Engineer: The target is a bacterial PqqD family protein.

Target sequence: MLSINEKINYEDKGEFLVISLNEDGFMLEDKTSIFIFHRIEAKKFKNIDEAVSRLSKEFDTDNQNMYIVREQIKAFIEELLKYDVVVMRQ

Starting minibinder sequence: NKAKKKIKKKISKEDLKEFRKLRKEFKKLGFKLLYRFKKGGIDVAGVIINSPDLSEEKIKKGKELIKRMKKILKKIKNVTVEEFYAFYELISEN

Structure prediction before any mutation:
């Protein structure tokens, strides 16, 4: 299950979201990134592929750009995993 | 307010102006930034989401802009977590 790390604390300030985890801090500066964060918090996807597939449908783009949108959502989730903001649990 | 004054002293006016310019250019390409604070340092990662006009040329430009932003941030030392949050307010001022 792909989910938000239970050890984080966060504050959604509308136009940006601040996150703390141990000694680390993070900031999501845009509504798109904040939207993705809250969807992972609420839904808890089975894996990255499901998250990318489901989330990409939330963006209004044409077919020739959809693969790019999917790759970028994947890259964002992978960054969140790298910093333990998001975790993969069995 | 105190943290904002302190972080203002830790970045030159020239570097701040350049960082704001690079951030603006990066965002005009349709890209998003993730800011990270760790052990007194600030870093960024670039994420490209929902760009209707995306190309390999824009991706290459975005990576170059991130590299330049990272170089500026490496000059900033001994940042507190409060100063990190105030940094965002500082770079968002036009």

Analyst: All structures and binding outcomes here are computed predictions, not laboratory measurements.

Engineer: What does R36K do? In the binder's first strand, R36 forms a salt bridge with target D24 and rests against target F26 and Y83.

Analyst: Predicted affinity is about the same, so the starting design remains the template. Lysine keeps both aromatic contacts, hydrogen bonds to target Y83 and pairs with target E79 instead of D24. One salt bridge probably compensates for the other.

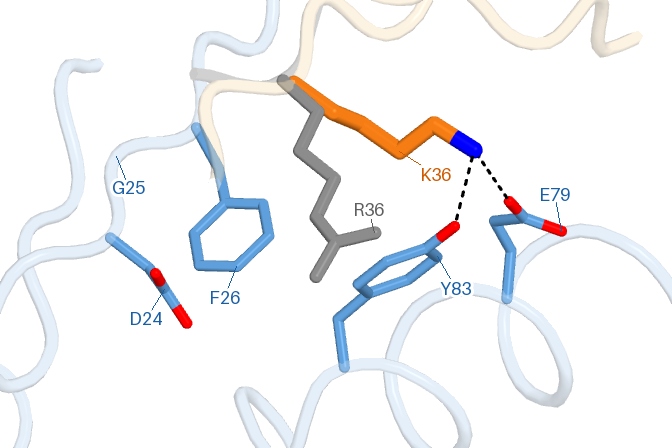
Binder swap R36K, with the old side chain in gray, the new one in orange, and target D24, F26, E79 and Y83 in blue. Throughout, dashed lines are the polar contacts of just the one model drawn; a bond that most other predictions lack is treated as absent in the text.

Engineer: And Y35I? Binder Y35 lies against target M27 and E29, with a backbone hydrogen bond to M27 and a hydrogen bond to E29.

Analyst: It scores below the template. The variant cannot be placed reliably on the target, so its contacts are unknown. Isoleucine suits a strand, but the tyrosine's broad ring and hydroxyl may be needed here.

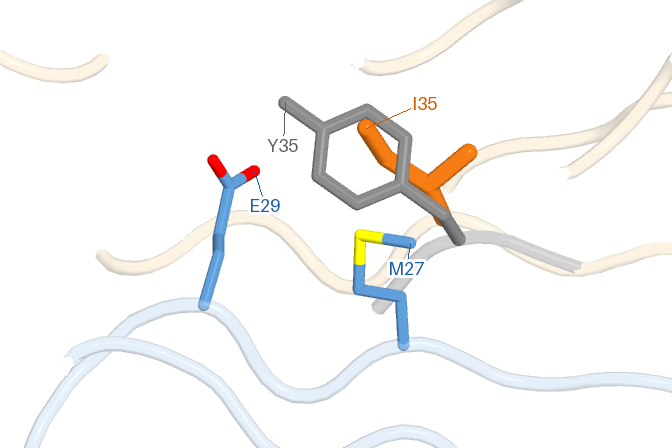
Binder swap Y35I beside target M27 and E29.

Engineer: What about V81K, in the binder's fourth helix? The valine has no consistent contact with the target.

Analyst: Predicted affinity increases greatly, and this variant becomes the template. K81 hydrogen bonds to target S20 and the backbone of N22 and D24, lying along E23 and D24. Binder F37 also gains contact with target D24, and binder Y85 bonds to the backbone of target I19. Lysine probably brings both the reach and the positive charge that this acidic turn favors.

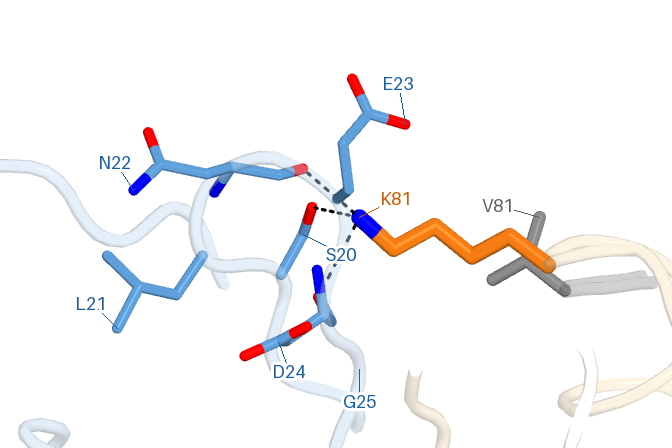
Binder swap V81K near target S20, N22, E23 and D24.

Engineer: In the same helix, binder F84 sits against target G25 and F26. How does F84H fare?

Analyst: It is predicted to bind much more weakly. Histidine makes no lasting target contact, and binder K81 loses its bond to target N22. New salt bridges elsewhere do not make up for it. Glycine leaves the target's backbone exposed, and a smaller, more polar ring probably covers it poorly.

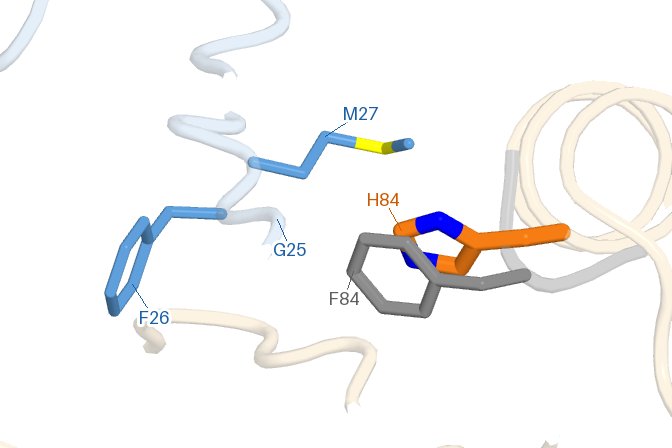
Binder swap F84H with target G25, F26 and M27.

Engineer: And F84Y, which adds a hydroxyl to that ring over target G25 and F26?

Analyst: Predicted affinity decreases sharply. Tyrosine still meets target G25 and bonds to the backbone of M27, but the F26 contact goes, as does the bond from binder K81 to target D24. Accommodating the hydroxyl may shift the ring and its helix.

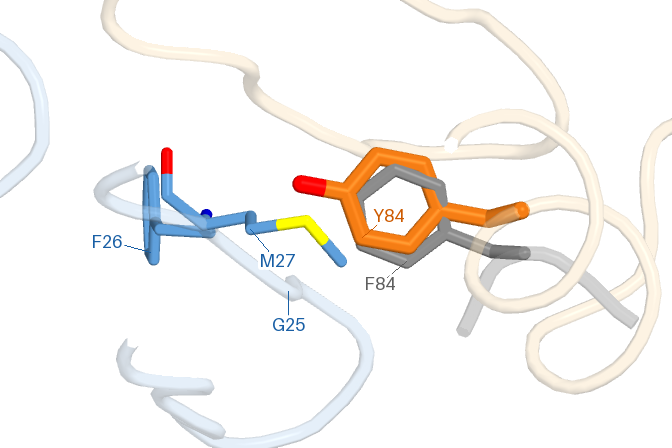
Binder swap F84Y with target G25, F26 and M27.

Engineer: Binder Y85 touches target V18 and hydrogen bonds to the backbone of target I19. What happens with Y85M?

Analyst: The variant scores below the template. Methionine contacts target V18 and M27 but loses the I19 bond, and binder K81 loses its backbone bonds to target N22 and D24. The tyrosine may help hold the helix where the lysine can reach them.

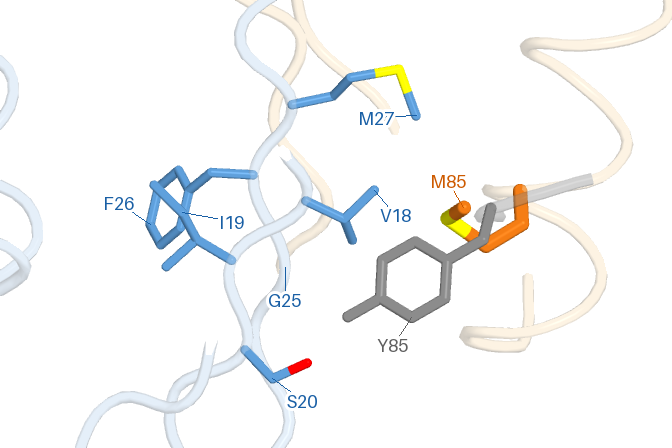
Binder swap Y85M near target V18, I19 and M27.

Engineer: Back in the first strand, what about F37N? Binder F37 covers target D24 and G25 and pairs with the backbone of G25.

Analyst: Predicted affinity decreases. Asparagine only grazes target D24, the backbone pairing is gone, and neighboring binder K38 also stops resting against D24. Asparagine favors strands less than phenylalanine does and offers less surface, which could loosen this end of the strand.

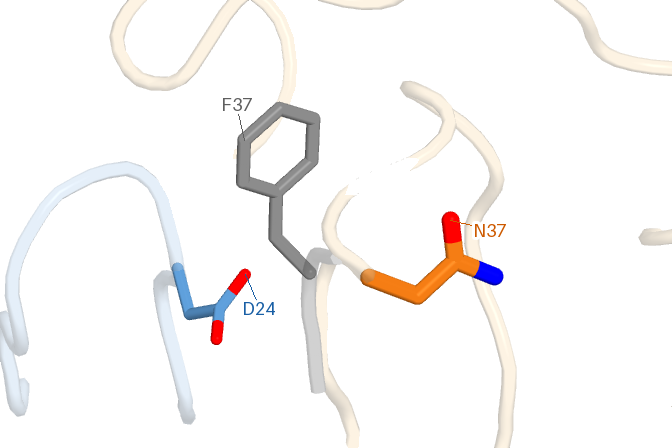
Binder swap F37N near target D24, with the old binder overlaid on the new pose.

Engineer: How about L33H? In the template, binder L33 leans on target E29 and hydrogen bonds to it through its own backbone.

Analyst: The variant is predicted to bind more weakly. Histidine touches and hydrogen bonds to target E29, but the backbone bond goes, and so does the bond from binder Y35 to E29. The new polar group may compete with an arrangement that already suits the glutamate.

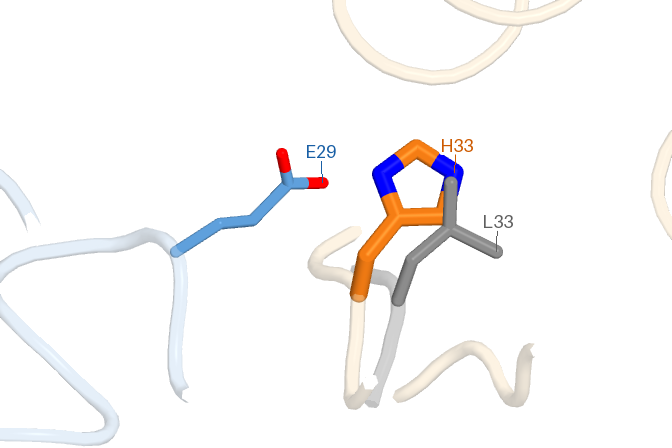
Binder swap L33H beside target E29.

Engineer: What does F37Y do, at the binder ring that meets target D24 and G25?

Analyst: It scores above the template and is carried forward with V81K. Tyrosine keeps the contact and backbone pairing with target G25. Elsewhere, binder P52 gains contact with target N65, while binder L33 loses its backbone bond to target E29. Taken with F37N, this suggests that an aromatic ring suits the position, though the contacts don't explain the hydroxyl's advantage.

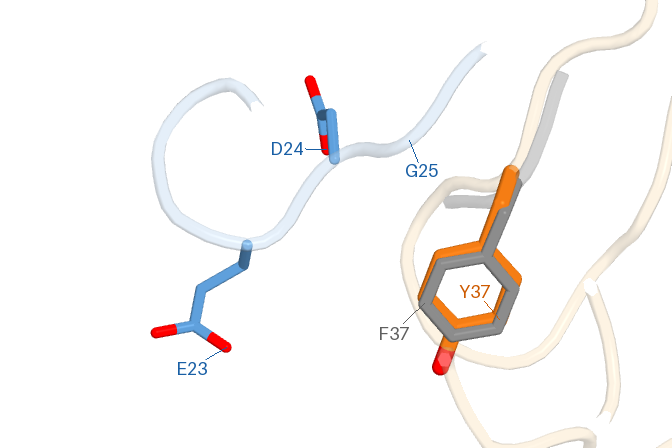
Binder swap F37Y with target E23, D24 and G25.

Engineer: K81E reverses a charge on the binder. The lysine bonds to target S20 and the backbone of N22 and D24. What is the result?

Analyst: A large decrease in predicted affinity. Glutamate makes only glancing contact with target S20. It cannot donate hydrogen bonds to backbone carbonyls, and target E23 and D24 probably repel it. With valine also scoring far below lysine, the site appears to want a long, positive donor.

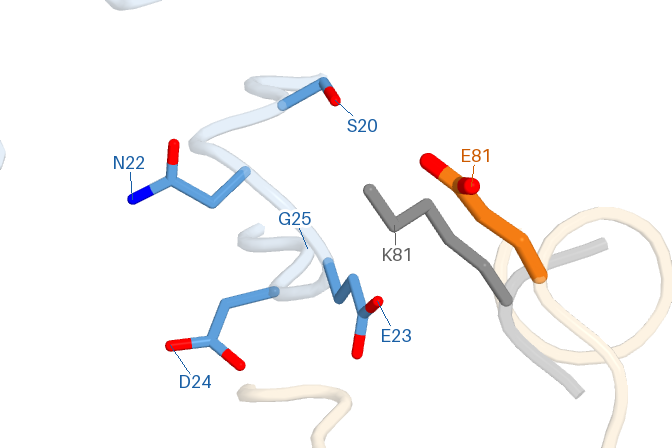
Binder swap K81E near target S20, N22, E23 and D24.

Engineer: What about L33H/F84L together? Binder L33 contacts target E29, and binder F84 now spans target G25, F26 and M27.

Analyst: The pair scores far below the template, and its placement is too uncertain to read contacts from. L33H alone lowers predicted affinity on the previous template, and leucine lacks phenylalanine's flat face. Both may contribute, but their shares cannot be separated.

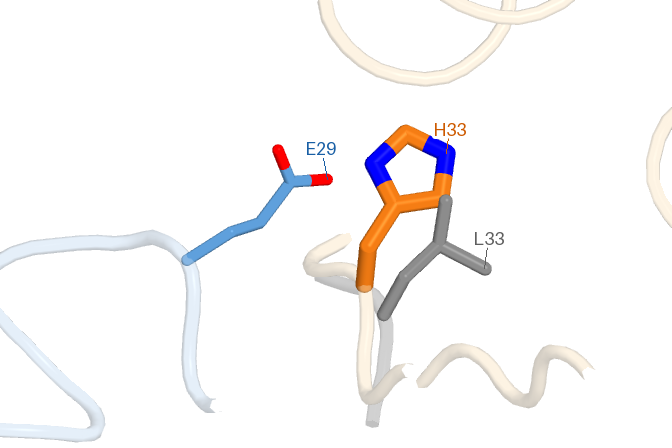
Binder swap L33H, from L33H/F84L, beside target E29.

Engineer: And F84I alone, replacing the ring over target G25, F26 and M27?

Analyst: It is predicted to bind far more weakly. Isoleucine holds no stable target contact, and binder K81 loses its bond to target N22. Hydrophobicity alone seems insufficient. Together with histidine and tyrosine, it points to a site that fits a flat, nonpolar ring of phenylalanine's size.

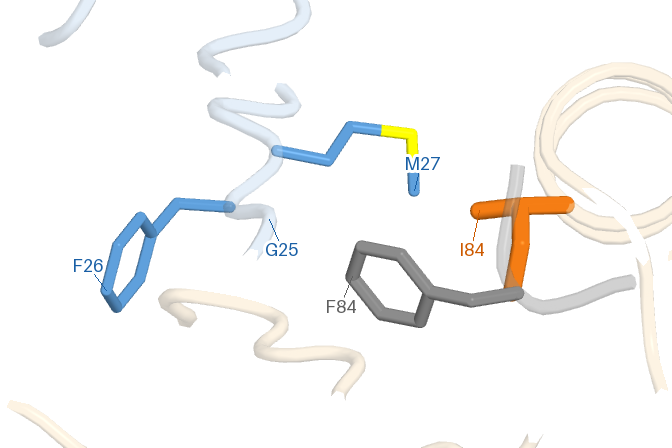
Binder swap F84I with target G25, F26 and M27.

Engineer: How does R36I/D53E compare? Binder R36 rests against target F26 and Y83, while D53, in a binder loop, has no regular target partner.

Analyst: Predicted affinity increases, and both swaps join the template. Binder I36 keeps the aromatic contacts, and E53 just brushes target N65. Binder K38 gains a salt bridge with target D24 and contact with Y83, while binder P52 leaves target N65. A strand-favoring isoleucine or an adjusted loop might help, but this variant cannot say which swap is responsible.

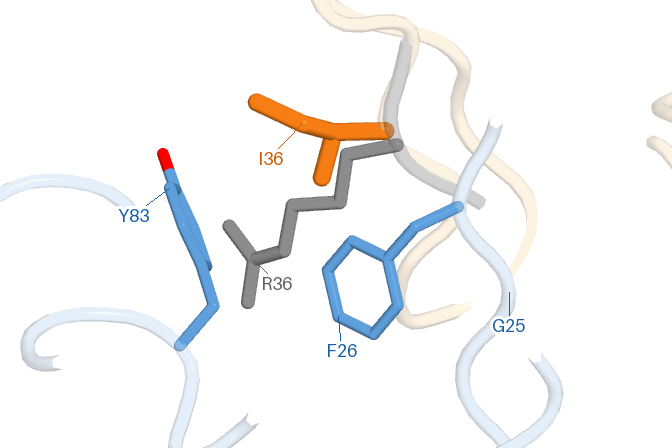
Binder swap R36I, from R36I/D53E, with target G25, F26 and Y83.

Engineer: And I36Y/K39N? Binder I36 meets target F26 and Y83, and binder K39, in a loop, lightly touches target D24.

Analyst: That variant scores far below the template. Tyrosine retains both aromatic partners, N39 has no persistent contact, and binder K38 loses target Y83. The bulky ring could crowd the site, or removing a positive charge near target D24 could be costly. Neither swap is tested alone.

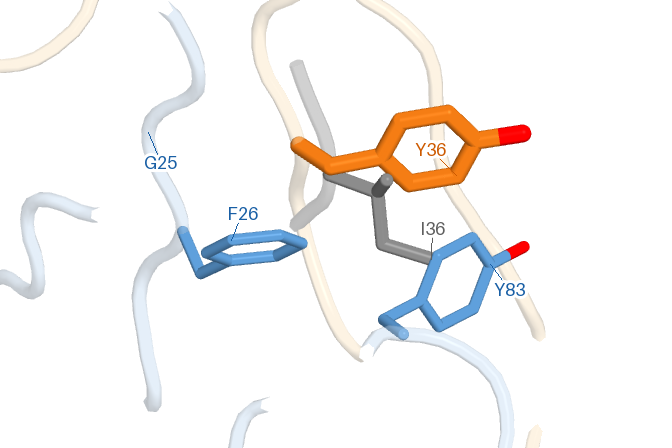
Binder swap I36Y, from I36Y/K39N, with target G25, F26 and Y83.

Engineer: I36R restores the binder's arginine where isoleucine touches target F26 and Y83, leaving binder E53 in place. What follows?

Analyst: Predicted affinity is essentially unchanged, and the template keeps isoleucine. Arginine touches the same rings. Binder K38 loses its salt bridge to target D24 and its Y83 contact, while binder L34 gains target E79. This suggests that D53E matters more than R36I in their joint gain, though its faint contact doesn't explain why.

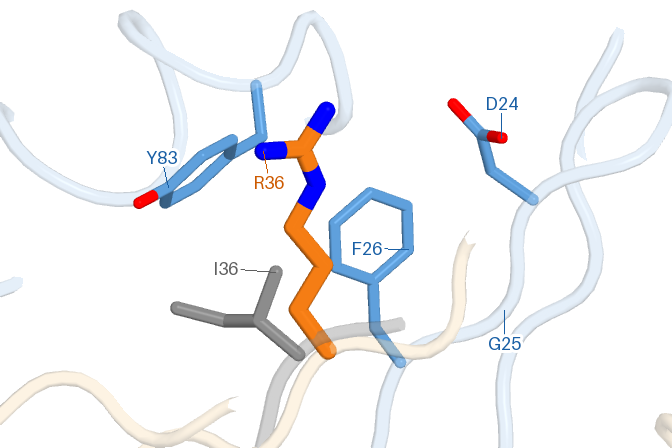
Binder swap I36R with target D24, G25, F26 and Y83.

Engineer: What about F31G? Binder F31, early in the first strand, makes no sustained contact with the target.

Analyst: It is predicted to bind more tightly and becomes the template. Glycine makes no such contact either, but binder L33 now pairs with the backbone of target E29. Binder V47 touches target Q72, and the backbone of binder I48 hydrogen bonds to it. The effect looks indirect: removing the ring may let the binder's strands settle against the target.

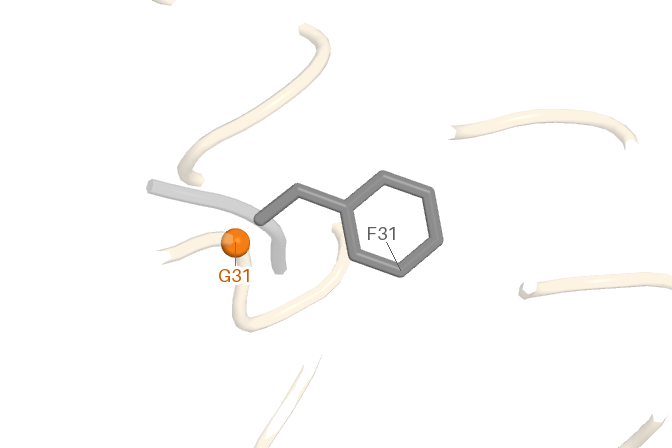
Binder swap F31G, with no target residue near enough to be drawn.

Engineer: And I36V, which shortens the binder side chain lying against target F26 and Y83?

Analyst: It scores level with the template, which stays as it is. Valine reaches both target rings, so isoleucine's extra carbon appears to add little.

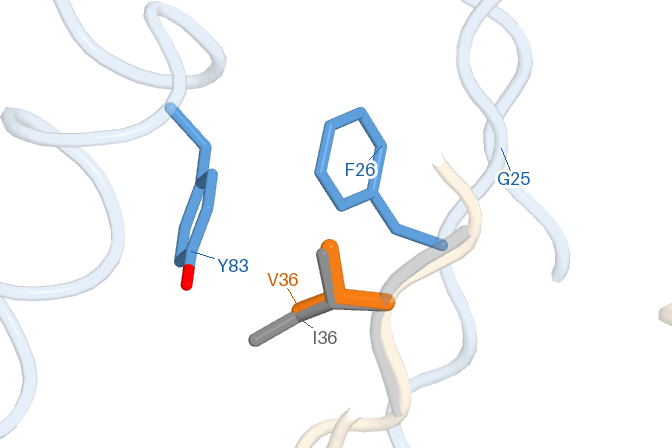
Binder swap I36V with target G25, F26 and Y83.

Engineer: Which design ranks highest overall?

Analyst: The one carrying F31G/R36I/F37Y/D53E/V81K. It is predicted to bind far more tightly than the start, and its interface is modelled with confidence.

Final sequence: NKAKKKIKKKISKEDLKEFRKLRKEFKKLGGKLLYIYKKGGIDVAGVIINSPELSEEKIKKGKELIKRMKKILKKIKNVTKEEFYAFYELISEN

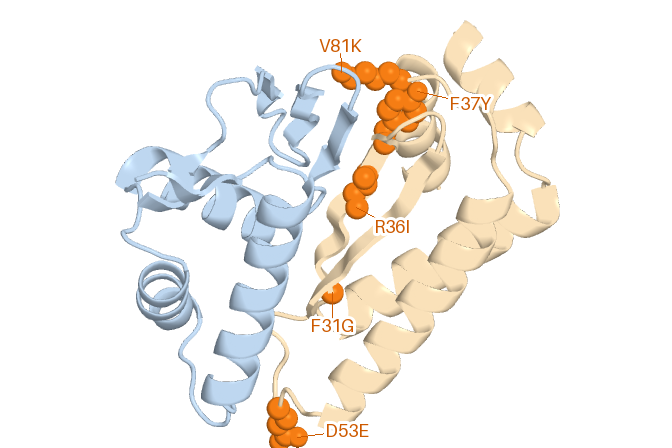
The whole final complex, with the target in pale blue, the binder in pale orange and the side chains that differ from the start as orange spheres.

Engineer: So what does this target want from a binder?

Analyst: The predictions favor a binder strand running along the target's own, with binder L33, Y35 and Y37 pairing with the backbones of target E29, M27 and G25. They prefer leucine to histidine at binder 33, tyrosine to isoleucine at 35, and an aromatic ring, especially tyrosine, to asparagine at 37. Binder 36 is more tolerant: arginine, lysine, isoleucine and valine all serve against target F26 and Y83. Glycine is favored over phenylalanine at binder 31, and probably glutamate over aspartate at 53.

On the binder's fourth helix, the predictions favor lysine at 81 to donate hydrogen bonds into the target's acidic turn, phenylalanine at 84 to cover target G25 through M27, and tyrosine at 85 to reach the backbone of target I19. The modelled interface also has binder R23 and K27 pairing with target E29, and binder V47, I49 and L54 against the target's helices, though no variant tests these.

The largest predicted losses mark what to avoid in the binder: a negative charge at 81, a polar ring or an aliphatic side chain at 84, and the combination I36Y/K39N.